# Substitutions in a nanobody modelled against a PadR-family regulator

The starting design is a 124-residue nanobody that lays its three CDR loops and part of its framework against a PadR-family transcriptional regulator from Bacillota.

Target sequence: MNAQFKKGALELCVLSQLALRDQYGYELTENISKEMKLAAGTLYLILKRLRDEEYVETYLVEAGEGPARKYYHLTVKGWAYQEQLKKEWFDFTAAVERLIVSKESK

Starting nanobody: QVQLQESGGGLVQAGGSLRLSCATSTHNLSDYEMAWFRQAPGKEREFVAVLGAISGSTDYANSVKNRFTISRDNAKNTVYLQMNSLKPEDTAVYYCAAQFVPRGRGGGPRKINWGQGTQVTVSS

Predicted structure:
């Protein structure tokens, strides 16, 4: 896996997962790990940055028998950012594919 | 589920002021993160302002900072956007948006509810 490709996409992946629903840290790690390898602490560094920028907020949910779970919530500001980044990503990948696939008319 | 209806748009001269209102169908406005977006002809819809449900804080797009103020009246279940020092580039359809914040219930499908929009036109 090219680390530079993953680094550029991982924040968008986190934002897009939270756009589906609020998730707690383990759940979010699991959902992303189904598609790509994820270093243990990398996710939480991204979440801290997203929280500092107010793209994400957190709240605690009481677990009946265990410690409370910290849920991550995508703010409306964060949703707008995610939609912008997703559009830019699709435009970028389409441009890259045109260049690397090199289909010249005959 | 929540229904949103914007009002207060219109034609105004550059440098003027306008206040937009977003009437909501909820009885518990504080359970929602409320926001304003706008879309100019031929452009993507862009963020303008937000009032957070969990944090209670406000935030603004750089292009409107110090000119626009988002606020709410919980008794009237209404959100406002006060727009001062208007410029021609503020011309757009303005949309109210609401997101329910589940607080203590955890995951479920996320939905942002949108109003139908109100036109603001700023003439030079």
């Amino acid at each position: 896996m090219n680390a530079q490709f993953k680094k550029g996409a991982l924040e968008l992946c986190v934002l897009s997962q939270l756009a589906l629903r609020d998730q707690y840290g383990y759940e979010l790690t699991e959902n992303i790990s189904k598609e790509m390898k994820l270093a243990a602490g990398t996710l939480y560094l991204i979440l801290k940055r997203l929280r500092d920028e107010e793209y994400v907020e957190t709240y605690l949910v009481e677990a009946g028998e265990g410690p409370a779970r910290k849920y991550y919530h995508l703010t409306v500001k964060g949703w707008a950012y995610q939609e912008q980044l997703k559009k830019e990503w699709f435009d970028f990948t389409a441009a890259v594919e045109r260049l690397i696939v090199s289909k010249e008319s005959k | 589920q929540v229904q949103l209806q914007e009002s207060g748009g219109g034609l105004v001269q550059a440098g003027g002021s306008l206040r937009l209102s977003c009437a909501t169908s909820t009885h518990n406005l504080s359970d929602y993160e409320m926001a304003w977006f706008r879309q100019a002809p031929g452009k993507e819809r862009e963020f303008v302002a937000v009032l957070g449900a969990i944090s209670g804080s406000t935030d603004y797009a750089n292009s409107v900072k110090n000119r626009f103020t988002i606020s709410r009246d919980n008794a009237k279940n209404t959100v406002y956007l006060q727009m001062n020092s208007l410029k021609p580039e503020d011309t757009a359809v303005y949309y109210c948006a609401a997101q329910f914040v589940p607080r203590g219930r955890g995951g479920g499908p996320r939905k942002i509810n949108w109003g139908q929009g109100t036109q603001v036109t700023v003439s030079s």

Numbering runs sequentially along each chain, without an antibody scheme. Every verdict on binding comes from a prediction, and the structures too are computed rather than measured.

Nanobody framework residues F37, F47 and W114 rest on the target helix bearing V76, K77, W79 and A80, while framework E44 forms a salt bridge with target K87. CDR1 meets target T75 and V76, CDR2 covers strand residues E57, Y59 and H73, and CDR3 extends from H73 to A19, L20 and D22. All substitutions are in the nanobody, and each mutant is compared with its parent sequence, the best design up to that point.

## D59P

In CDR2, D59 forms a salt bridge with target K77 but lies near the like charge of target E54. D59P is a predicted gain for binding and is carried forward. Proline packs against both residues, and nanobody S57 gains a hydrogen bond to target E54. Relieving the repulsion probably outweighs losing the salt bridge.

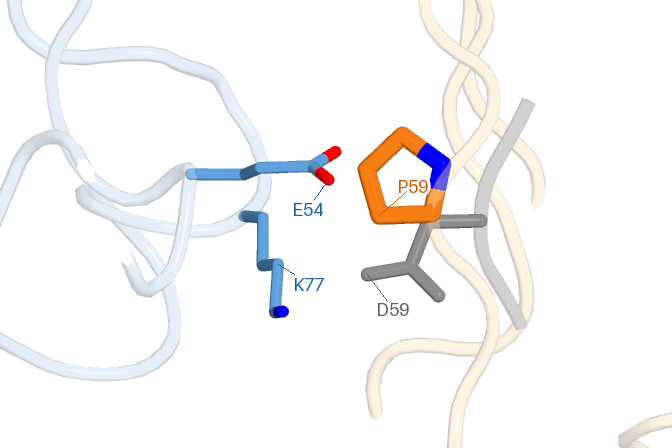
D59P beside target E54 and K77, with the old side chain gray, the new one orange and target residues blue. Dashes in these pictures mark polar contacts in a single prediction; the description keeps to bonds found in a majority of the models.

## I54W, R103L and P109T

CDR2 residue I54 packs against target E57, Y59 and H73. In CDR3, R103 grazes target Y59 and V61, and P109 grazes target L20. The predicted outcome is a large loss of affinity, so the parent stands. Tryptophan keeps the same neighbors and adds a backbone hydrogen bond to target E57, L103 makes no lasting contact, and T109 remains marginal. Nanobody Q99 loses its packing on target V76. No single substitution can be blamed.

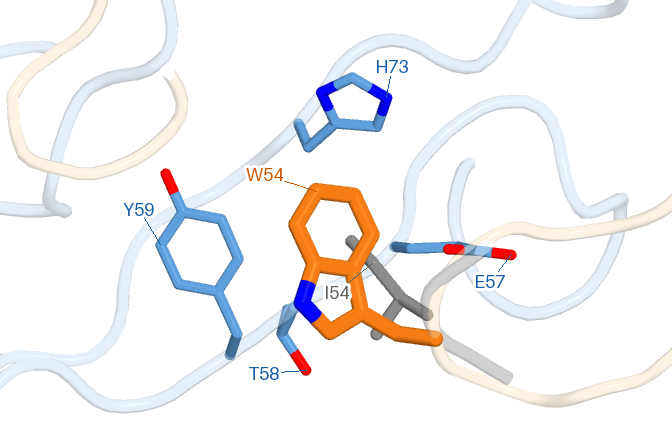
I54W with target E57, T58, Y59 and H73.

## P59S, G108N and R110M

P59 lies against target E54 and K77, while CDR3 residue G108 has no persistent partner. Nearby R110 packs on target A19, forms a salt bridge with D22, and hydrogen-bonds to H73 and the backbones of L18, L20 and L74. For this mutant, the predicted strength of binding grows, and it becomes the parent sequence.

S59 hydrogen-bonds to both target E54 and K77, as a neutral hydroxyl can. N108 pairs its backbone with that of target D22 and hydrogen-bonds to target Y59. M110 keeps the L20 backbone bond and packs against target A19, L74 and W79, a nonpolar patch that plausibly suits methionine. This mutant alone cannot apportion the credit.

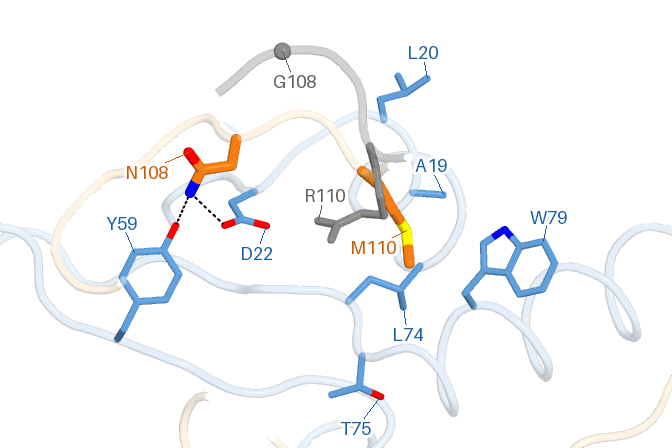
R110M and G108N with target A19, L20, D22, Y59, L74 and W79.

## G107L

G107 in CDR3 skims target R21, D22, Y59 and Y71. With G107L in place, the target is predicted to be engaged less well than by the parent, which is retained. Leucine finds no steady partner, and although nanobody G104 gains a backbone bond to target Y59, N108 loses its pairing with target D22. The loop may need glycine's flexibility here.

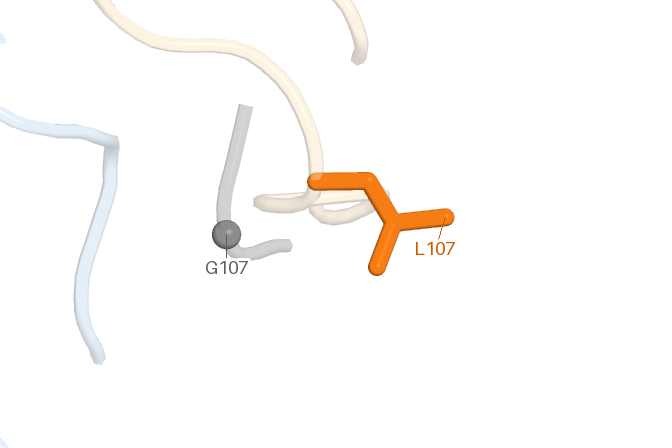
G107L, with the old binder laid onto the new pose and no target residue near enough to draw.

## E33T

CDR1 residue E33 packs against target H73, T75 and V76 and hydrogen-bonds to H73 and the V76 backbone, though it sits near acidic target E57. The mutant's predicted affinity sinks far below the parent's, and it is dropped. The complex cannot be modelled with confidence. Threonine is probably too short to keep the hydrogen bonds, which seem to matter more than the nearby like charge.

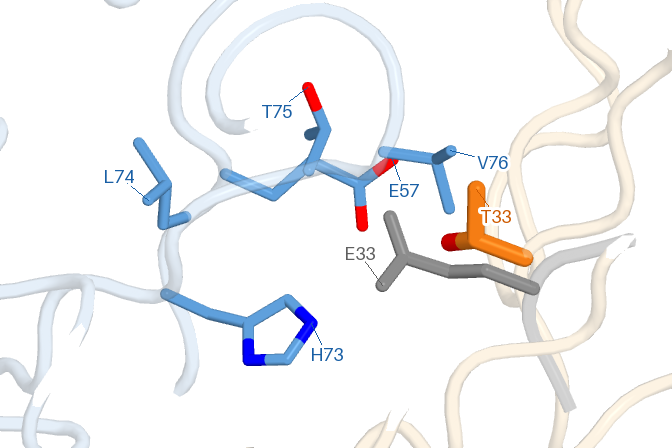
E33T with target E57, H73, L74, T75 and V76.

## S59D, G107P and M110R

S59 links target E54 and K77, G107 lies at the interface's edge, and M110 packs against target A19, L74 and W79. Together the substitutions are a large predicted loss for binding and are discarded. D59 restores both the salt bridge to target K77 and the repulsion from E54, and P107 has no stable contact. R110 regains its salt bridge with target D22 but no longer packs on L74 or W79, and nanobody N108 loses its D22 pairing. The recovered salt bridges apparently do not compensate.

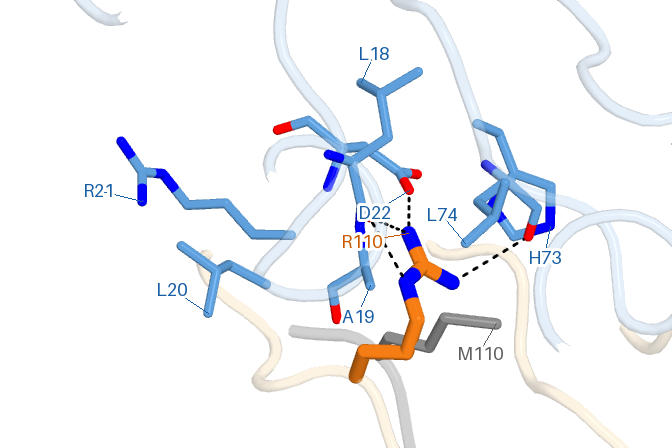
M110R with target A19, L20, D22, H73 and L74.

## I54D, S59D and V101I

I54 covers target E57, Y59 and H73, S59 bonds to target E54 and K77, and CDR3 residue V101 rests on target H73. The computed outcome is a steep loss of affinity, leaving the parent unchanged. No reliable binding geometry emerges. Two new carboxylates facing target E54 and E57 could be repelled, but V101I may also contribute.

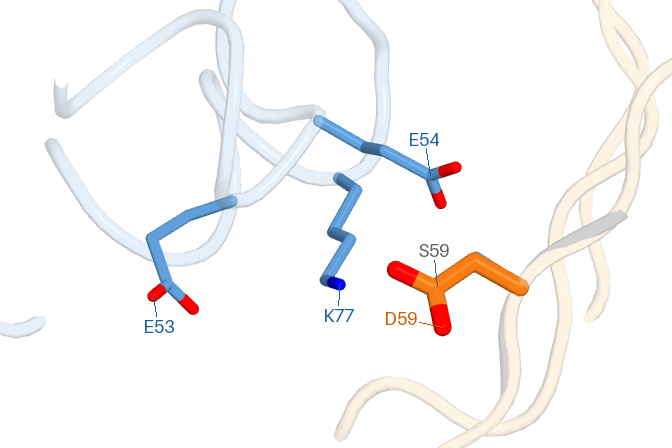
S59D near target E53, E54 and K77, with the mutant laid onto the earlier design's pose.

## M110R

Here M110, seated against target A19, L74 and W79, changes alone. Predicted binding strength shrinks sharply, and methionine stays. Arginine packs against target A19, L20, R21 and L74 but misses W79, and nanobody N108 again loses its backbone bond to target D22. This isolates position 110 as important in the current parent, probably because a charged group fits the nonpolar patch poorly.

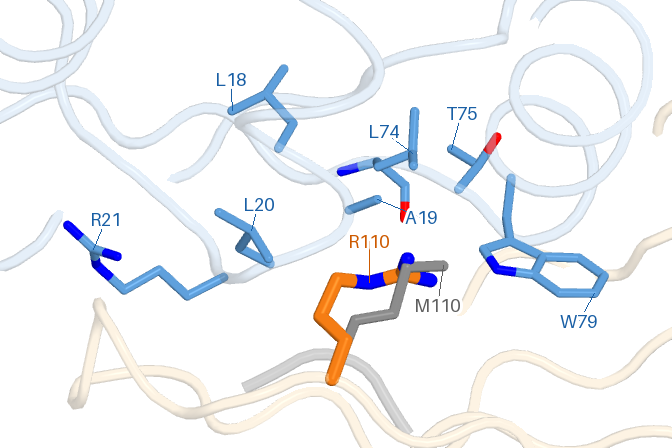
M110R with target A19, L20, R21, L74 and W79.

## M110S

Serine replaces the same methionine, whose side chain reaches target L74 and W79. With M110S in place, the target is predicted to be engaged far less well, and the mutant is set aside. Its placement on the target is uncertain. A small polar side chain presumably leaves the patch uncovered, so avoiding charge is not enough.

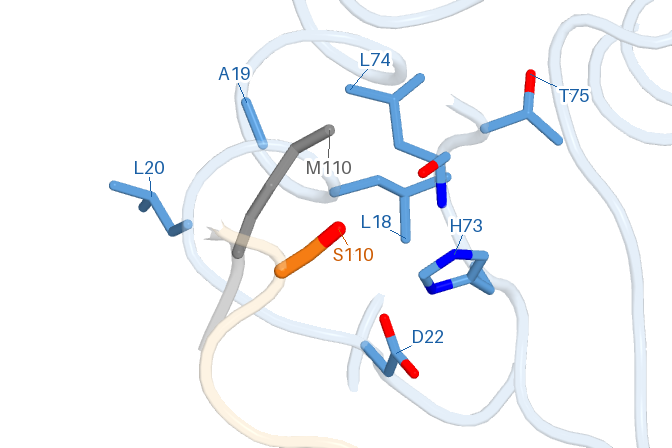
M110S with target A19, L20, D22, H73 and L74.

## S55N

S55 in CDR2 hydrogen-bonds to target E57. The S55N mutant's computed affinity falls well below that of the parent, which is kept. Asparagine makes no lasting contact, and two CDR3 interactions also disappear: V101 with target H73, and N108 with target D22. The short hydroxyl may help position the whole nanobody.

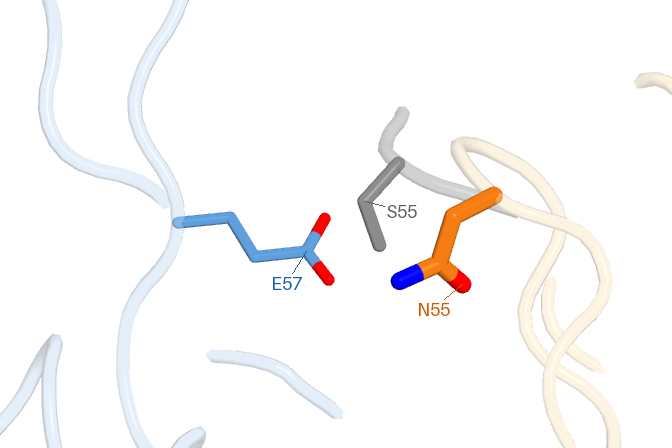
S55N beside target E57.

## S57T, N108G and M110R

CDR2 residue S57 only brushes target E54 and E57. N108 bonds to target D22 and Y59, and M110 covers the nonpolar patch. The combination is a predicted loss for binding and is not retained. T57 and G108 make only glancing contacts, and R110 packs on target A19 and L20 without L74 or W79. Nanobody G107 takes over the backbone pairing with target D22, which might explain why the loss is milder than for M110R alone.

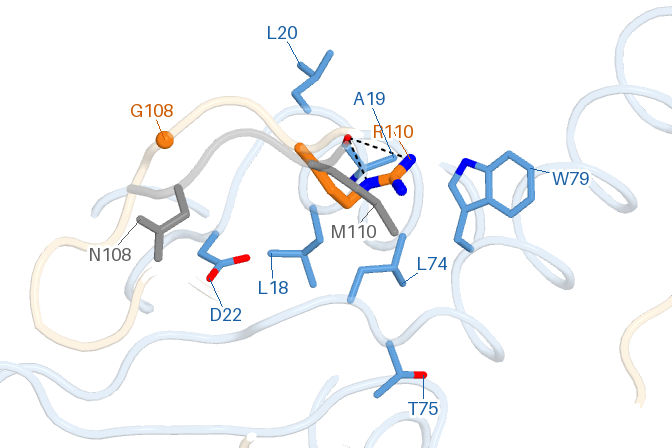
M110R and N108G with target A19, L20, D22, L74 and W79.

## G52P, G104E and G106V

All three glycines touch the target lightly: G52 in CDR2 at target E57, and in CDR3, G104 at target V61 and G106 at target Y59, V61 and Y71. The predicted outcome is a severe loss of affinity, and the parent stands. Modelling yields no trustworthy complex. Altered loop conformations are a possible cause, but the three effects cannot be separated.

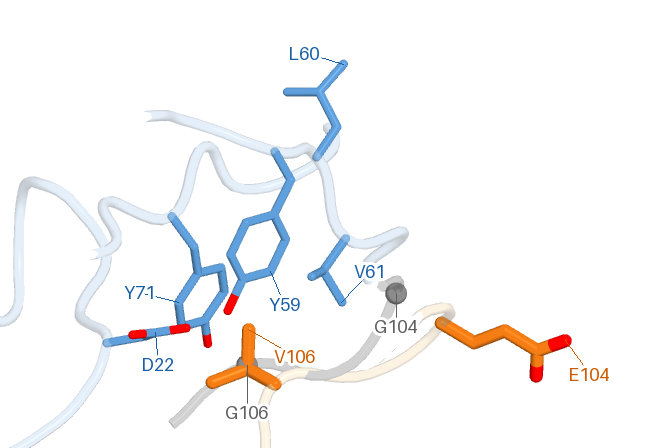
G106V and G104E with target D22, Y59, L60, V61 and Y71.

## G106D

G106, at the fringe of target Y59, V61 and Y71, now changes alone. The predicted strength of binding shrinks, so glycine is kept. Aspartate gains no steady partner, and nanobody N108 loses its pairing with target D22. As at position 107, a side chain may disturb the path of CDR3.

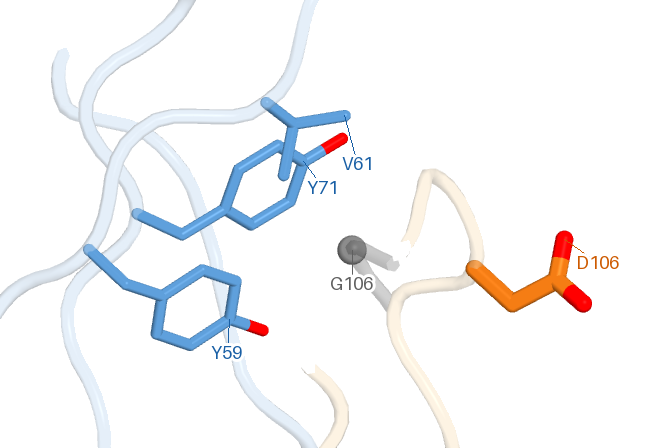
G106D with target Y59, V61 and Y71.

## M110Q

Glutamine is similar in length to M110, which packs on target A19, L74 and W79. With M110Q in place, predicted engagement of the target is far poorer, and the parent is retained. No dependable pose results. Taken with arginine and serine, this suggests that the site needs nonpolar character as well as reach.

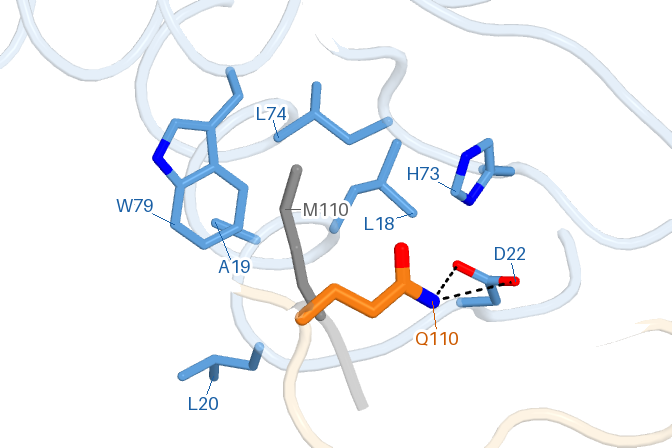
M110Q with target A19, L20, D22, H73, L74 and W79.

## I112F

CDR3 residue I112 packs against target W79. The mutant's predicted affinity drops far below the parent's, and isoleucine stays. The model does not settle on a credible arrangement. A rigid aromatic ring may be too bulky for this space, despite being hydrophobic.

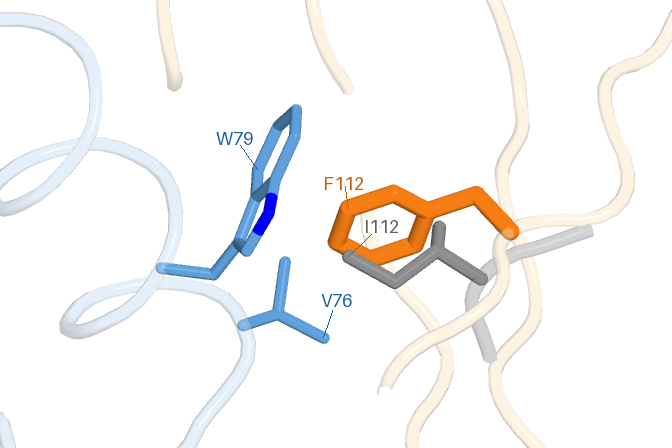
I112F with target V76 and W79.

## G52L

G52 in CDR2 makes only slight contact with target E57. G52L is a large predicted gain for binding and is adopted. Leucine packs against target E54, E57 and T75, and nanobody E33 no longer lies close to the like charge of target E57. The side chain probably fills a gap along the nonpolar stems of the glutamates without adding charge.

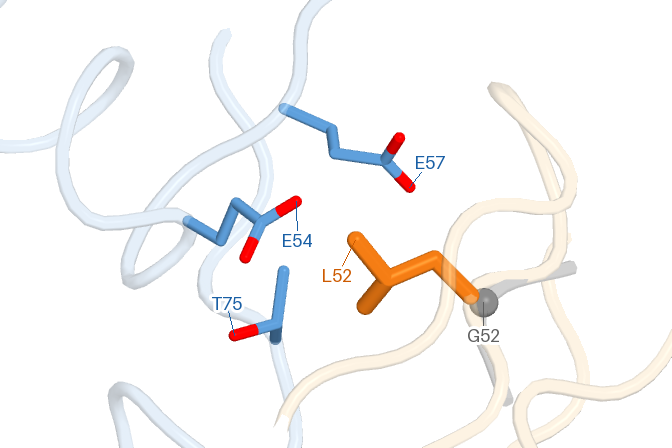
G52L with target E54, E57 and T75.

## The resulting design

The best design carries G52L, D59S, G108N and R110M. Its interface is modelled with confidence, and it is predicted to bind far better than the start.

Final nanobody: QVQLQESGGGLVQAGGSLRLSCATSTHNLSDYEMAWFRQAPGKEREFVAVLLAISGSTSYANSVKNRFTISRDNAKNTVYLQMNSLKPEDTAVYYCAAQFVPRGRGGNPMKINWGQGTQVTVSS

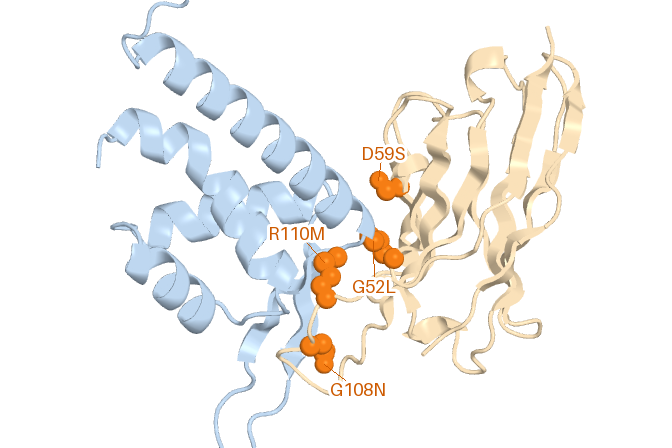
The final complex, with the target pale blue, the nanobody pale orange and side chains that differ from the start as orange spheres.

## What the predictions favor

The predictions favor aliphatic packing at three nanobody positions: leucine at 52 against target E54, E57 and T75, methionine at 110 against target A19, L74 and W79, and isoleucine at 112 against target V76 and W79. Framework F37, F47 and W114 cover the target helix in the final model, although they were never varied.

Favored polar contacts come from nanobody E33 to target H73 and V76, from S55 to target E57, and from a neutral residue at 59, such as serine, between target E54 and K77. Backbone pairing of CDR3 with target L20 and D22 accompanies the best designs.

The predictions disfavor aspartate at nanobody position 59, polar or charged residues at 110, phenylalanine at 112, threonine at 33 and asparagine at 55. Glycine fares better than every replacement tried at 106 and 107, whereas position 52 has room for a hydrophobic side chain that reaches the target.